The target was bacterial inorganic pyrophosphatase.

Target sequence: MADNHPWHSISPGEDAPEVVTAIIEIPKGSKAKYEIDKDSGLLKLDRVLFSSVMYPANYGFIPQTYCDDKDPLDILVLCSVDVYPMSIIEAKVVGVMHMVDNGEQDDKIIAVAAHDMSVNYIEDLADLPPHTMKEVVRFFQDYKALEGKNVTIEHLLGKRYAYKVIEESVELYKKTFK

Starting binder: RYRFEIKWGTNEEAWTEVIEAESIDDLVRQLAARTGREVEAVALGENQWLVQPKGQPESIVTRSPA

Predicted structure:
């Protein structure tokens, strides 16, 4: 029964693309790469990371989005706490990281938890704590190194570009699943 | 001598700039002189850095031979 699948049954948010619903798969600090299984909607352990690294922020996807890699659009949500997998966070979008993962375009939305007073003052990438993006970029460059895969970080872009990426992924979802 | 490709981004604009410099330290000095800002560079690998003028987002910088 997939009719309550989180990818399809939950809206990307009434205030998208500025504030989106994020469904968290992987808590900050985790070495476990969890993914929601596309068929069952259950949380699946895809793998344990091969490198001695851990996720730098709560990580998941925006529901009812679709990208050229046939997955929902990924999102990193900065929050003062790490959350349980399958948690919903209302996320204020502040930027996007364009990367190439094994030859394919792979975008990550950068956001902050809208209801966390410690971070919700942040409006764009320049407002982030100075070390935050250094850790994020370094993690994504390194986390697949022992899998023999190349990851290149191509560009860090502000919130208006992130809005366009989100809007395009919502449109592609509608075209593909409607 | 090297070419440094800088991928700049703001909330409203994104562009690529190529600057010739002898090293990442030389690039940092050129950027600081031009912007009037302190500039940090953090290595991501042999030929890639995050470069940040104070008060701006980080930019990806890639080095290649001139």
């Amino acid at each position: 029964m997939a009719d309550n699948h989180p990818w399809h049954s939950i809206s990307p948010g009434e205030d998208a693309p500025e504030v989106v619903t994020a469904i968290i798969e992987i808590p900050k600090g985790s070495k476990a790469k969890y993914e929601i299984d596309k068929d069952s909607g259950l949380l699946k352990l895809d793998r344990v990371l091969f490198s001695s690294v851990m996720y730098p922020a709560n990580y998941g996807f925006i529901p009812q989005t679709y990208c050229d890699d046939k997955d929902p659009l990924d999102i990193l949500v900065l929050c003062s706490v790490d959350v349980y997998p399958m948690s919903i966070i209302e996320a204020k979008v502040v930027g996007v990281m364009h990367m190439v993962d094994n030859g394919e375009q792979d975008d990550k939305i950068i956001a902050v938890a809208a209801h966390d007073m410690s971070v919700n003052y942040i409006e764009d990438l320049a407002d982030l704590p100075p070390h935050t993006m250094k850790e994020v970029v370094r993690f994504f460059q390194d986390y697949k190194a022992l899998e023999g895969k190349n990851v290149t970080i191509e560009h860090l872009l502000g919130k208006r570009y992130a809005y366009k990426v989100i809007e395009e992924s919502v449109e592609l979802y509608k075209k593909t699943f409607k | 001598r090297y070419r440094f490709e800088i991928k700049w981004g703001t909330n409203e604009e994104a562009w690529t700039e190529v600057i010739e410099a002898e090293s990442i330290d030389d690039l940092v000095r050129q950027l600081a002189a031009r912007t009037g800002r302190e500039v940090e560079a953090v290595a991501l690998g042999e030929n890639q850095w995050l470069v940040q003028p104070k008060g701006q987002p980080e930019s990806i910088v890639t080095r290649s031979p001139a």

Every structure and outcome described here was predicted, and none rests on a binding measurement.

## Glu13Ile+Leu44Asp

In the starting binder, the first reference, loop residue Glu13 grazed target Tyr161, while strand residue Leu44 lay against target Val137 and hydrogen-bonded through its backbone to Arg138. The design ranked worse and could not be placed reliably on the target. A carboxylate beside the nonpolar valine was a plausible cause, though neither mutation was tested alone.

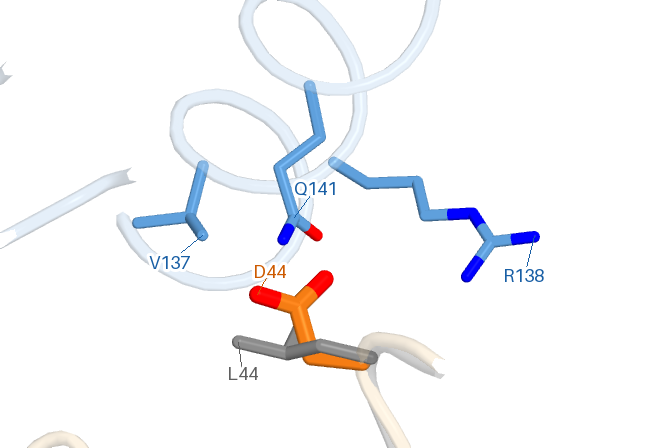
Leu44Asp overlaid on the reference pose near target Val137, Arg138 and Gln141, with the old side chain gray, the new one orange and target residues blue. The close-ups each come from a single predicted structure, whose polar contacts are dashed; the text counts only contacts that most of the models share.

## Gly55Leu+Glu58Gln

Within one binder loop, Gly55 brushed target Ala126 and Glu58 formed a salt bridge with target Lys134. The calculation disfavored the pair and gave no dependable pose. Lost glycine flexibility, or removal of the bridge without compensation, may have been responsible.

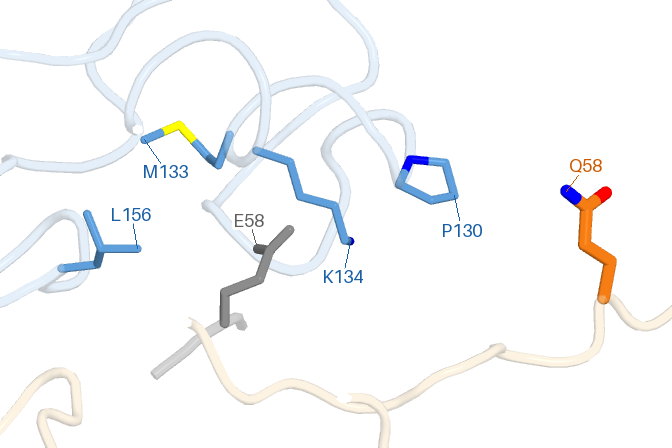
Glu58Gln overlaid on the reference pose near target Met133, Lys134 and Leu156.

## Lys7Arg+Ile60Trp

Two strand residues changed: Lys7, which paired with target Glu154 and rested on His155, and Ile60, which touched target Ile153. This design ranked worse. Its placement was uncertain, perhaps because the larger side chains fitted poorly against the target strand.

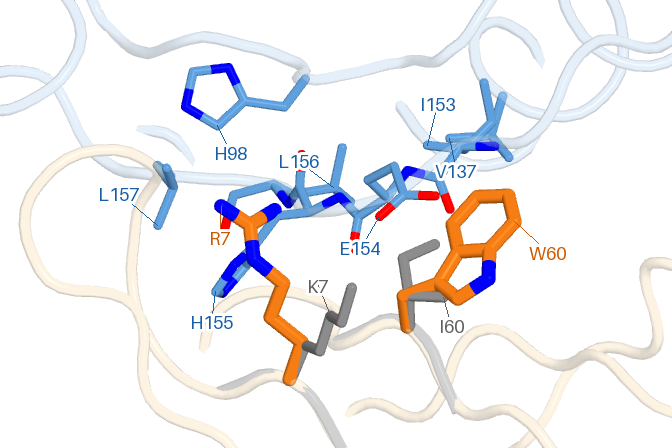
Lys7Arg+Ile60Trp overlaid on the reference pose along target Ile153, Glu154 and His155.

## Thr10Tyr+Pro57Phe

In the binder's loops, Thr10 skimmed target Gly158 and Tyr161, and Pro57 sat against target Leu125 and Ala126. The aromatic replacements were disfavored. No convincing complex emerged, so crowding or altered loop shape remained conjecture.

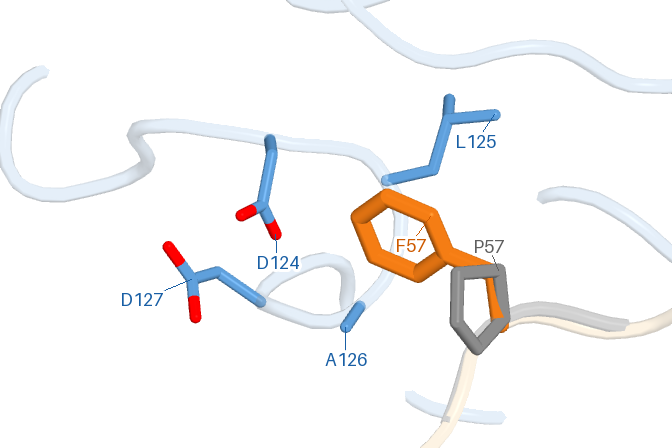
Pro57Phe overlaid on the reference pose beside target Leu125 and Ala126.

## Ala14Pro+Glu58Pro

Loop residue Ala14 met target Tyr161 through packing and a backbone hydrogen bond, while Glu58 held its bridge to target Lys134. The design ranked far better and became the reference.

Pro14 nestled against target His155, Leu157 and Tyr161, and Pro58 against target Leu156. Binder Asn11 gained contacts with target Gly158 and Arg160, although binder Trp8 lost its backbone bond to target His155. The proline rings probably supplied nonpolar surface while stiffening their loops, but their contributions could not be separated.

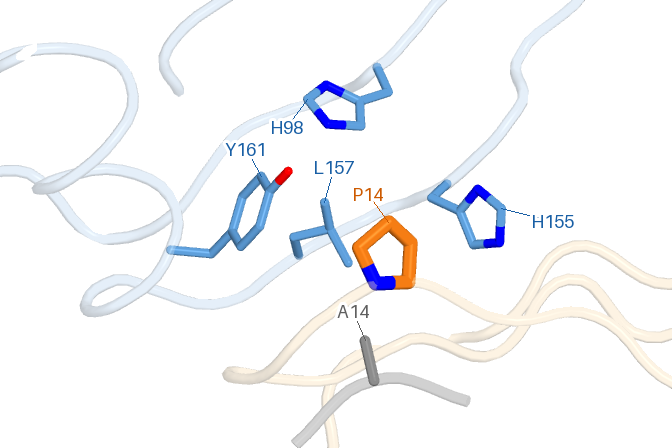
Ala14Pro among target His155, Leu157 and Tyr161.

## Gly9Asn+Glu40Asp

Loop residue Gly9 and strand residue Glu40 made only glancing contact with target Leu156 and Pro130, respectively. Their replacement was strongly disfavored. Asn9 hydrogen-bonded to the target backbone at Leu156 and Gly158, and Asp40 paired with target Lys134, but binder Lys7 lost target Glu154 and binder Asn11 lost its bond to target Arg160. The new contacts may have come at the price of displacing a well-seated loop.

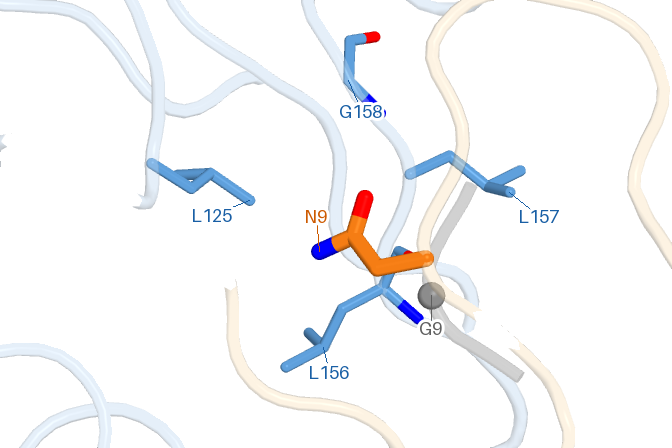
Gly9Asn beside target Leu156, Leu157 and Gly158.

## Asn11Gln+Pro53Val

Loop residue Asn11 hydrogen-bonded to target Asp124 and the backbone of Lys159 and Arg160, whereas strand residue Pro53 had no lasting target contact. The calculation favored this design, which became the reference.

Gln11 kept those bonds and added a backbone-to-backbone bond with target Tyr161, and binder Pro57 gained contact with target Leu157. The longer amide possibly let the loop settle against the start of the target helix. Val53 made no persistent contact, though an indirect contribution remained possible.

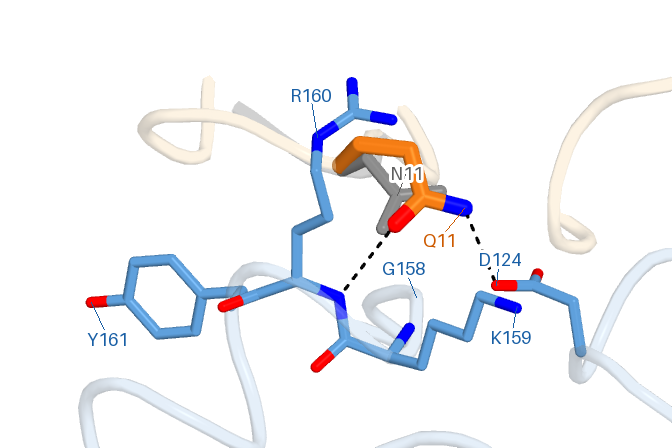
Asn11Gln with target Asp124, Lys159, Arg160 and Tyr161.

## Trp15Asn+Ile60Glu

The backbone of loop residue Trp15 bonded to target His155, and Ile60 lay against target Ile153 and Leu156. The result ranked far worse, with no trustworthy pose. Burying a charge against those hydrophobic residues was probably costly, and losing the tryptophan may also have disturbed the binder.

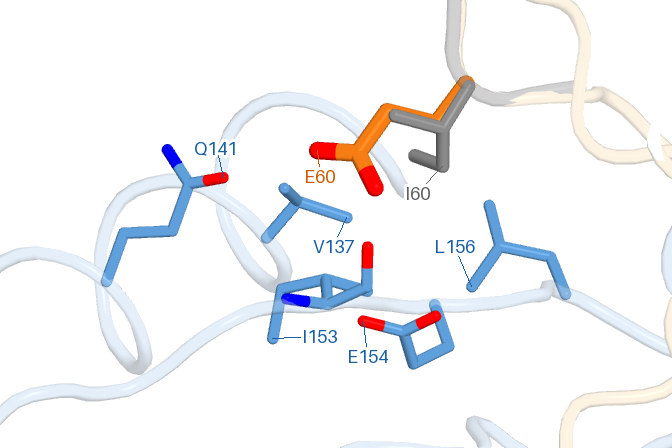
Ile60Glu overlaid on the reference pose near target Val137, Ile153 and Leu156.

## Thr10Ser+Glu13Ser

In the reference, Thr10 now shared a backbone hydrogen bond with target Gly158, and Glu13 formed a salt bridge with target Lys164. The serine pair ranked worse. Ser10 preserved the backbone bond but Ser13 had no stable contact, pointing to the lost bridge as the likelier cause.

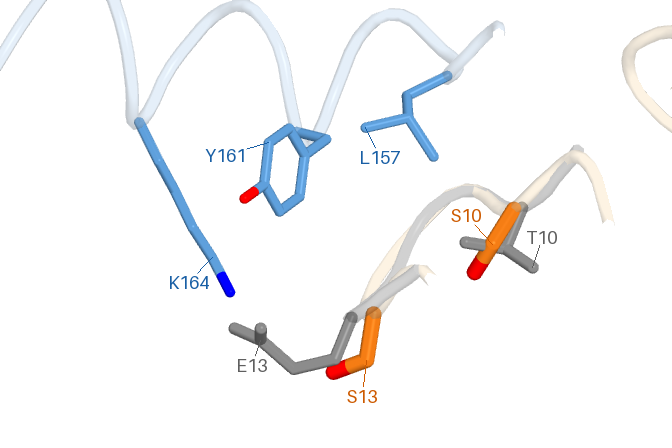
Thr10Ser+Glu13Ser near target Leu157, Tyr161 and Lys164.

## Gln11Glu+Pro14Glu

Gln11 linked target Asp124 with the backbone from Lys159 to Tyr161, and Pro14 covered target His155, Leu157 and Tyr161. The calculation strongly disfavored the two acids. Glu11 paired with target Arg160 but sat near the like-charged Asp124, and Glu14 no longer packed against target His155. Bridges to target Glu154 and Lys164 also disappeared, suggesting that repulsion and poorer packing had shifted the loop.

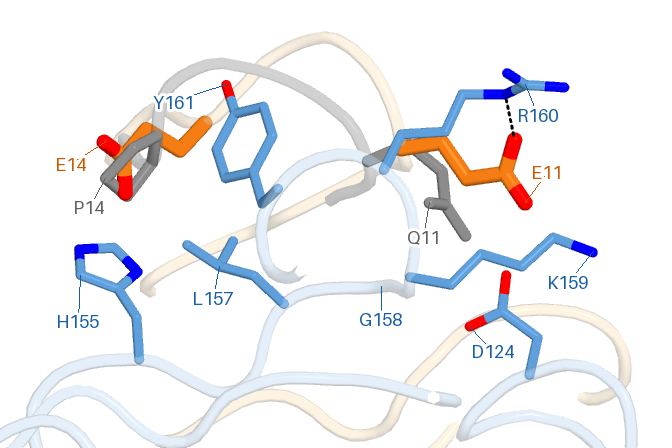
Gln11Glu+Pro14Glu with target Asp124, His155, Arg160 and Tyr161.

## Lys7Gln+Trp15Thr

Lys7 lay along target Glu154 and His155, bridging to the former, while the Trp15 backbone bonded to the latter. This pair ranked worse. Gln7 exchanged the bridge for a bond to the backbone of target Glu154, Thr15 kept its backbone bond, and binder Ile60 lost target Leu156. Either mutation could have loosened the packing; the contacts did not say which.

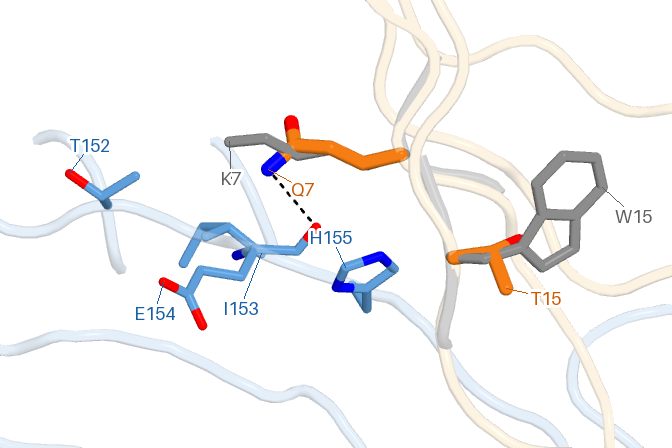
Lys7Gln+Trp15Thr beside target Glu154 and His155.

## Glu13Asp+Ile60Met

Glu13 supplied the charge opposite target Lys164, and Ile60 the nonpolar surface against target Ile153 and Leu156. The ranking was essentially unchanged, and the reference stayed. Asp13 retained the bridge, while Met60 touched target Val137 and Ile153. Both positions apparently tolerated a new shape with similar chemistry.

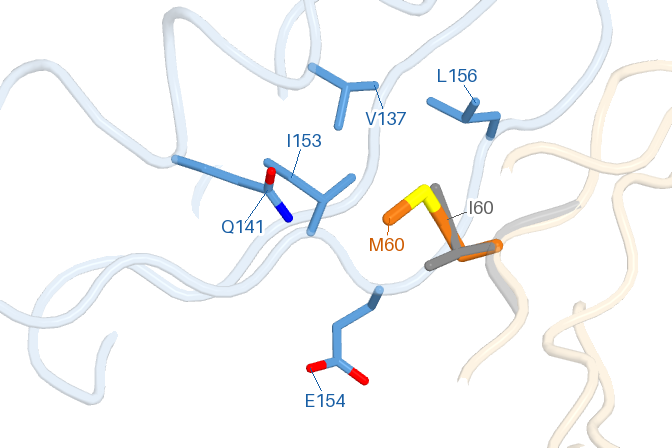
Ile60Met among target Val137, Ile153 and Leu156.

## Glu12Trp+Gln48His

Loop residue Glu12 formed a salt bridge with target Arg160, and strand residue Gln48 hydrogen-bonded to target Gln141. The design was disfavored. Trp12 leaned on the arginine without complementing its charge, and His48 found no regular partner, so either lost polar interaction could have mattered.

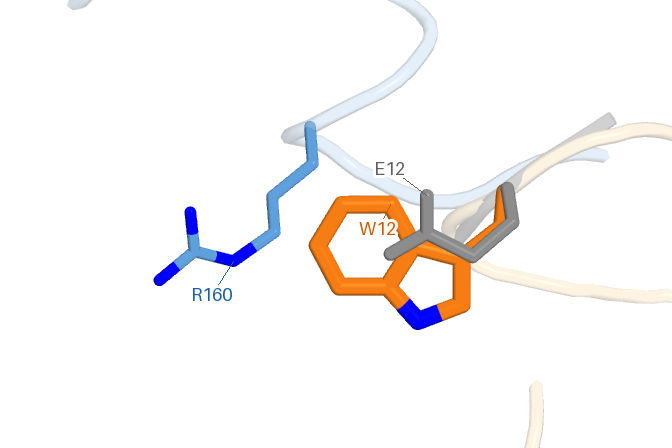
Glu12Trp beside target Arg160.

## Lys7Arg+Pro14Glu

Binder Lys7 and Pro14 both touched target His155, with the lysine also bridging to target Glu154. Replacing them ranked far worse. Arg7 bonded to the backbone of Glu154 instead, Glu14 traded packing against His155 for a hydrogen bond, and binder Gln11 lost its bond to target Asp124. A second large setback with Glu14 suggested that this patch suited proline better, although Arg7 had also appeared in a disfavored design.

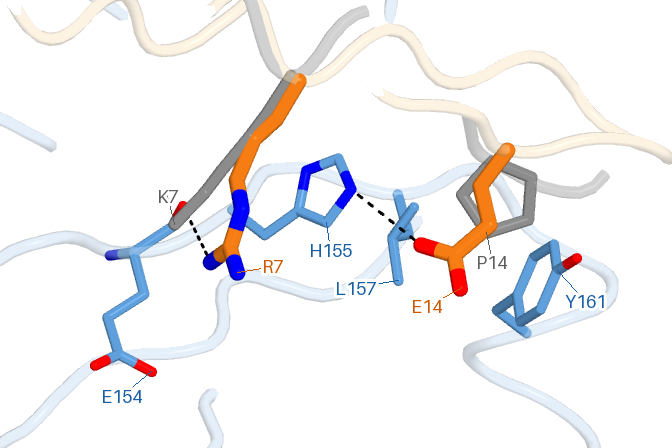
Lys7Arg+Pro14Glu near target Glu154, His155, Leu157 and Tyr161, with the reference binder overlaid on the new pose.

## Lys7His+Gln56Ile

Lys7, the partner of target Glu154, changed together with loop residue Gln56, which just reached target Ala126. The design ranked about level with the reference and was not carried forward. His7 packed against target Glu154 and His155 and bonded to the former's backbone, while Ile56 stayed peripheral. The salt bridge at position 7 therefore seemed dispensable.

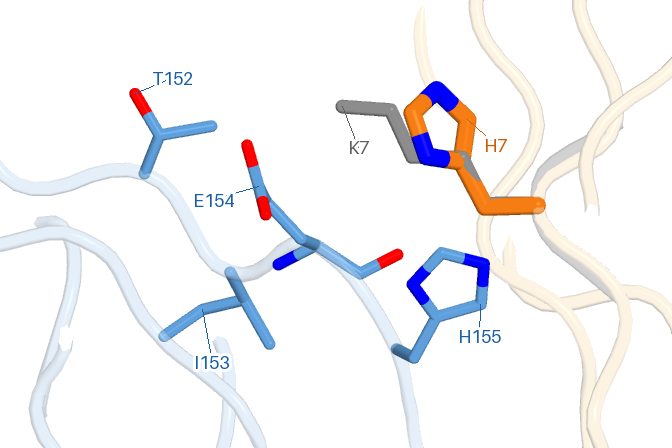
Lys7His along target Ile153, Glu154 and His155.

## Glu13Gln+Thr16Leu

Glu13 paired with target Lys164, and strand residue Thr16 lightly touched target His155. The calculation strongly disfavored these mutations. Gln13 merely grazed target Tyr161, Leu16 made no sustained contact, and binder Gln11 lost its bond to target Lys159. The result again suggested a role for negative charge at position 13, though Leu16 may have added to the penalty.

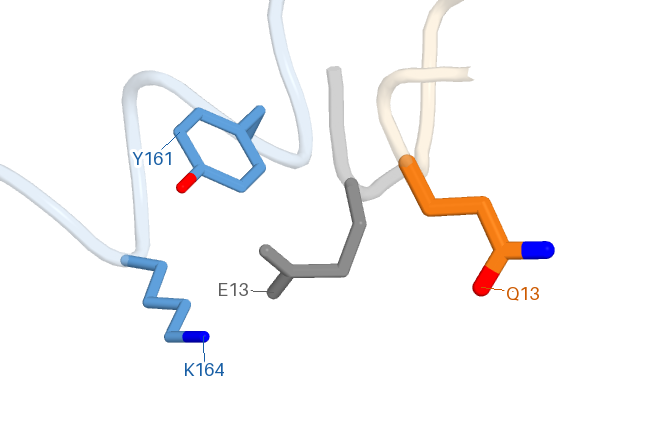
Glu13Gln near target Tyr161 and Lys164.

## Glu12Trp+Pro58Ala

Glu12 bridged to target Arg160, while Pro58 sat among target Leu125, Met133 and Leu156. This combination ranked far worse. Trp12 again rested on the arginine, Ala58 scarcely reached target Leu156, and binder Ile60 lost that leucine. The drop exceeded that of the earlier Glu12Trp design, implicating the loss of proline's packing and rigidity without isolating it.

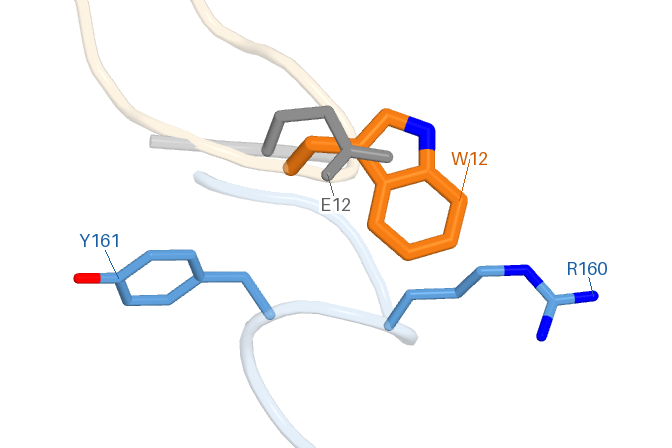
Glu12Trp with target Arg160 and Tyr161.

## Thr10Leu+Gln11Glu

Thr10 bonded to the backbone of target Gly158, and Gln11 to target Asp124 and the helix beginning at Lys159. The design was strongly disfavored. Neither new residue held a steady contact, and the bridges from binder Glu12 and Glu13 vanished, along with the Trp15 backbone bond. As before, a charge at position 11 may have unsettled the whole loop.

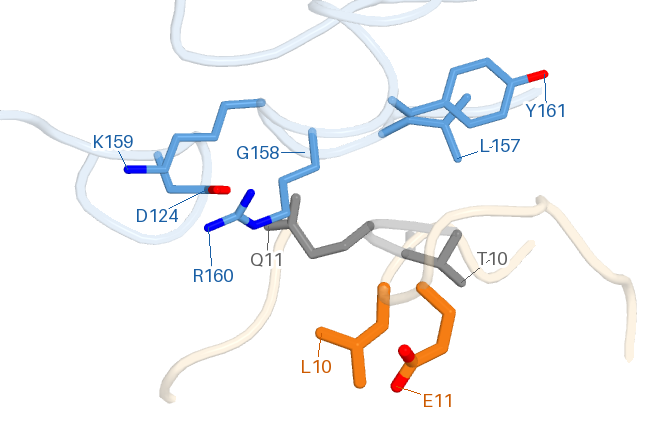
Thr10Leu+Gln11Glu near target Asp124, Gly158, Lys159 and Arg160.

## What the predictions favored

The best design carried Asn11Gln+Ala14Pro+Pro53Val+Glu58Pro. It ranked far better than the start, and its interface was predicted with confidence.

Final binder: RYRFEIKWGTQEEPWTEVIEAESIDDLVRQLAARTGREVEAVALGENQWLVQVKGQPPSIVTRSPA

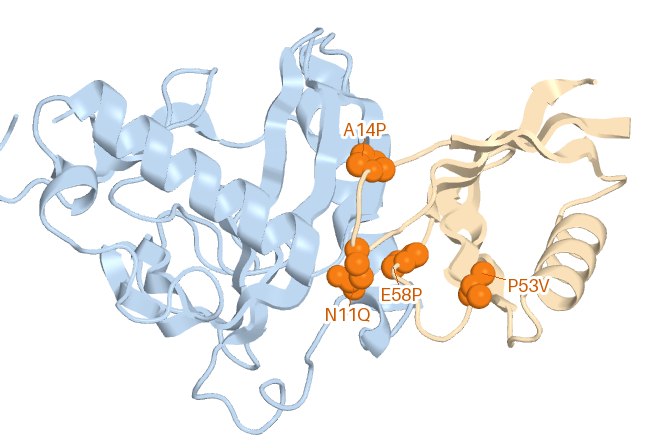
The final complex, with the target pale blue, the binder pale orange and side chains that differ from the start as orange spheres.

The predictions favored a binder loop fitted closely to the target from His155 to Lys164. It offered a neutral amide at position 11, acids at 12 and 13 facing target Arg160 and Lys164, proline at 14, and backbone hydrogen bonds from 10 and 15. Nearby, position 7 accepted lysine or histidine.

A largely nonpolar surface carried the rest: binder Pro58 against target Leu125, Met133 and Leu156, isoleucine or methionine at 60 against target Ile153, and binder Val42, Leu44 and Leu50 along the target helix around Lys134. Binder Gln48 added a hydrogen bond to target Gln141.

Disfavored designs placed acids at binder positions 11, 14, 44 or 60, removed them from 12 or 13, replaced Gly9 or Trp15, or introduced aromatic bulk at 10, 57 or 60. Because mutations came in pairs, these preferences remained inferences, but added contacts repeatedly failed to improve the ranking when the loop around position 11 lost its own.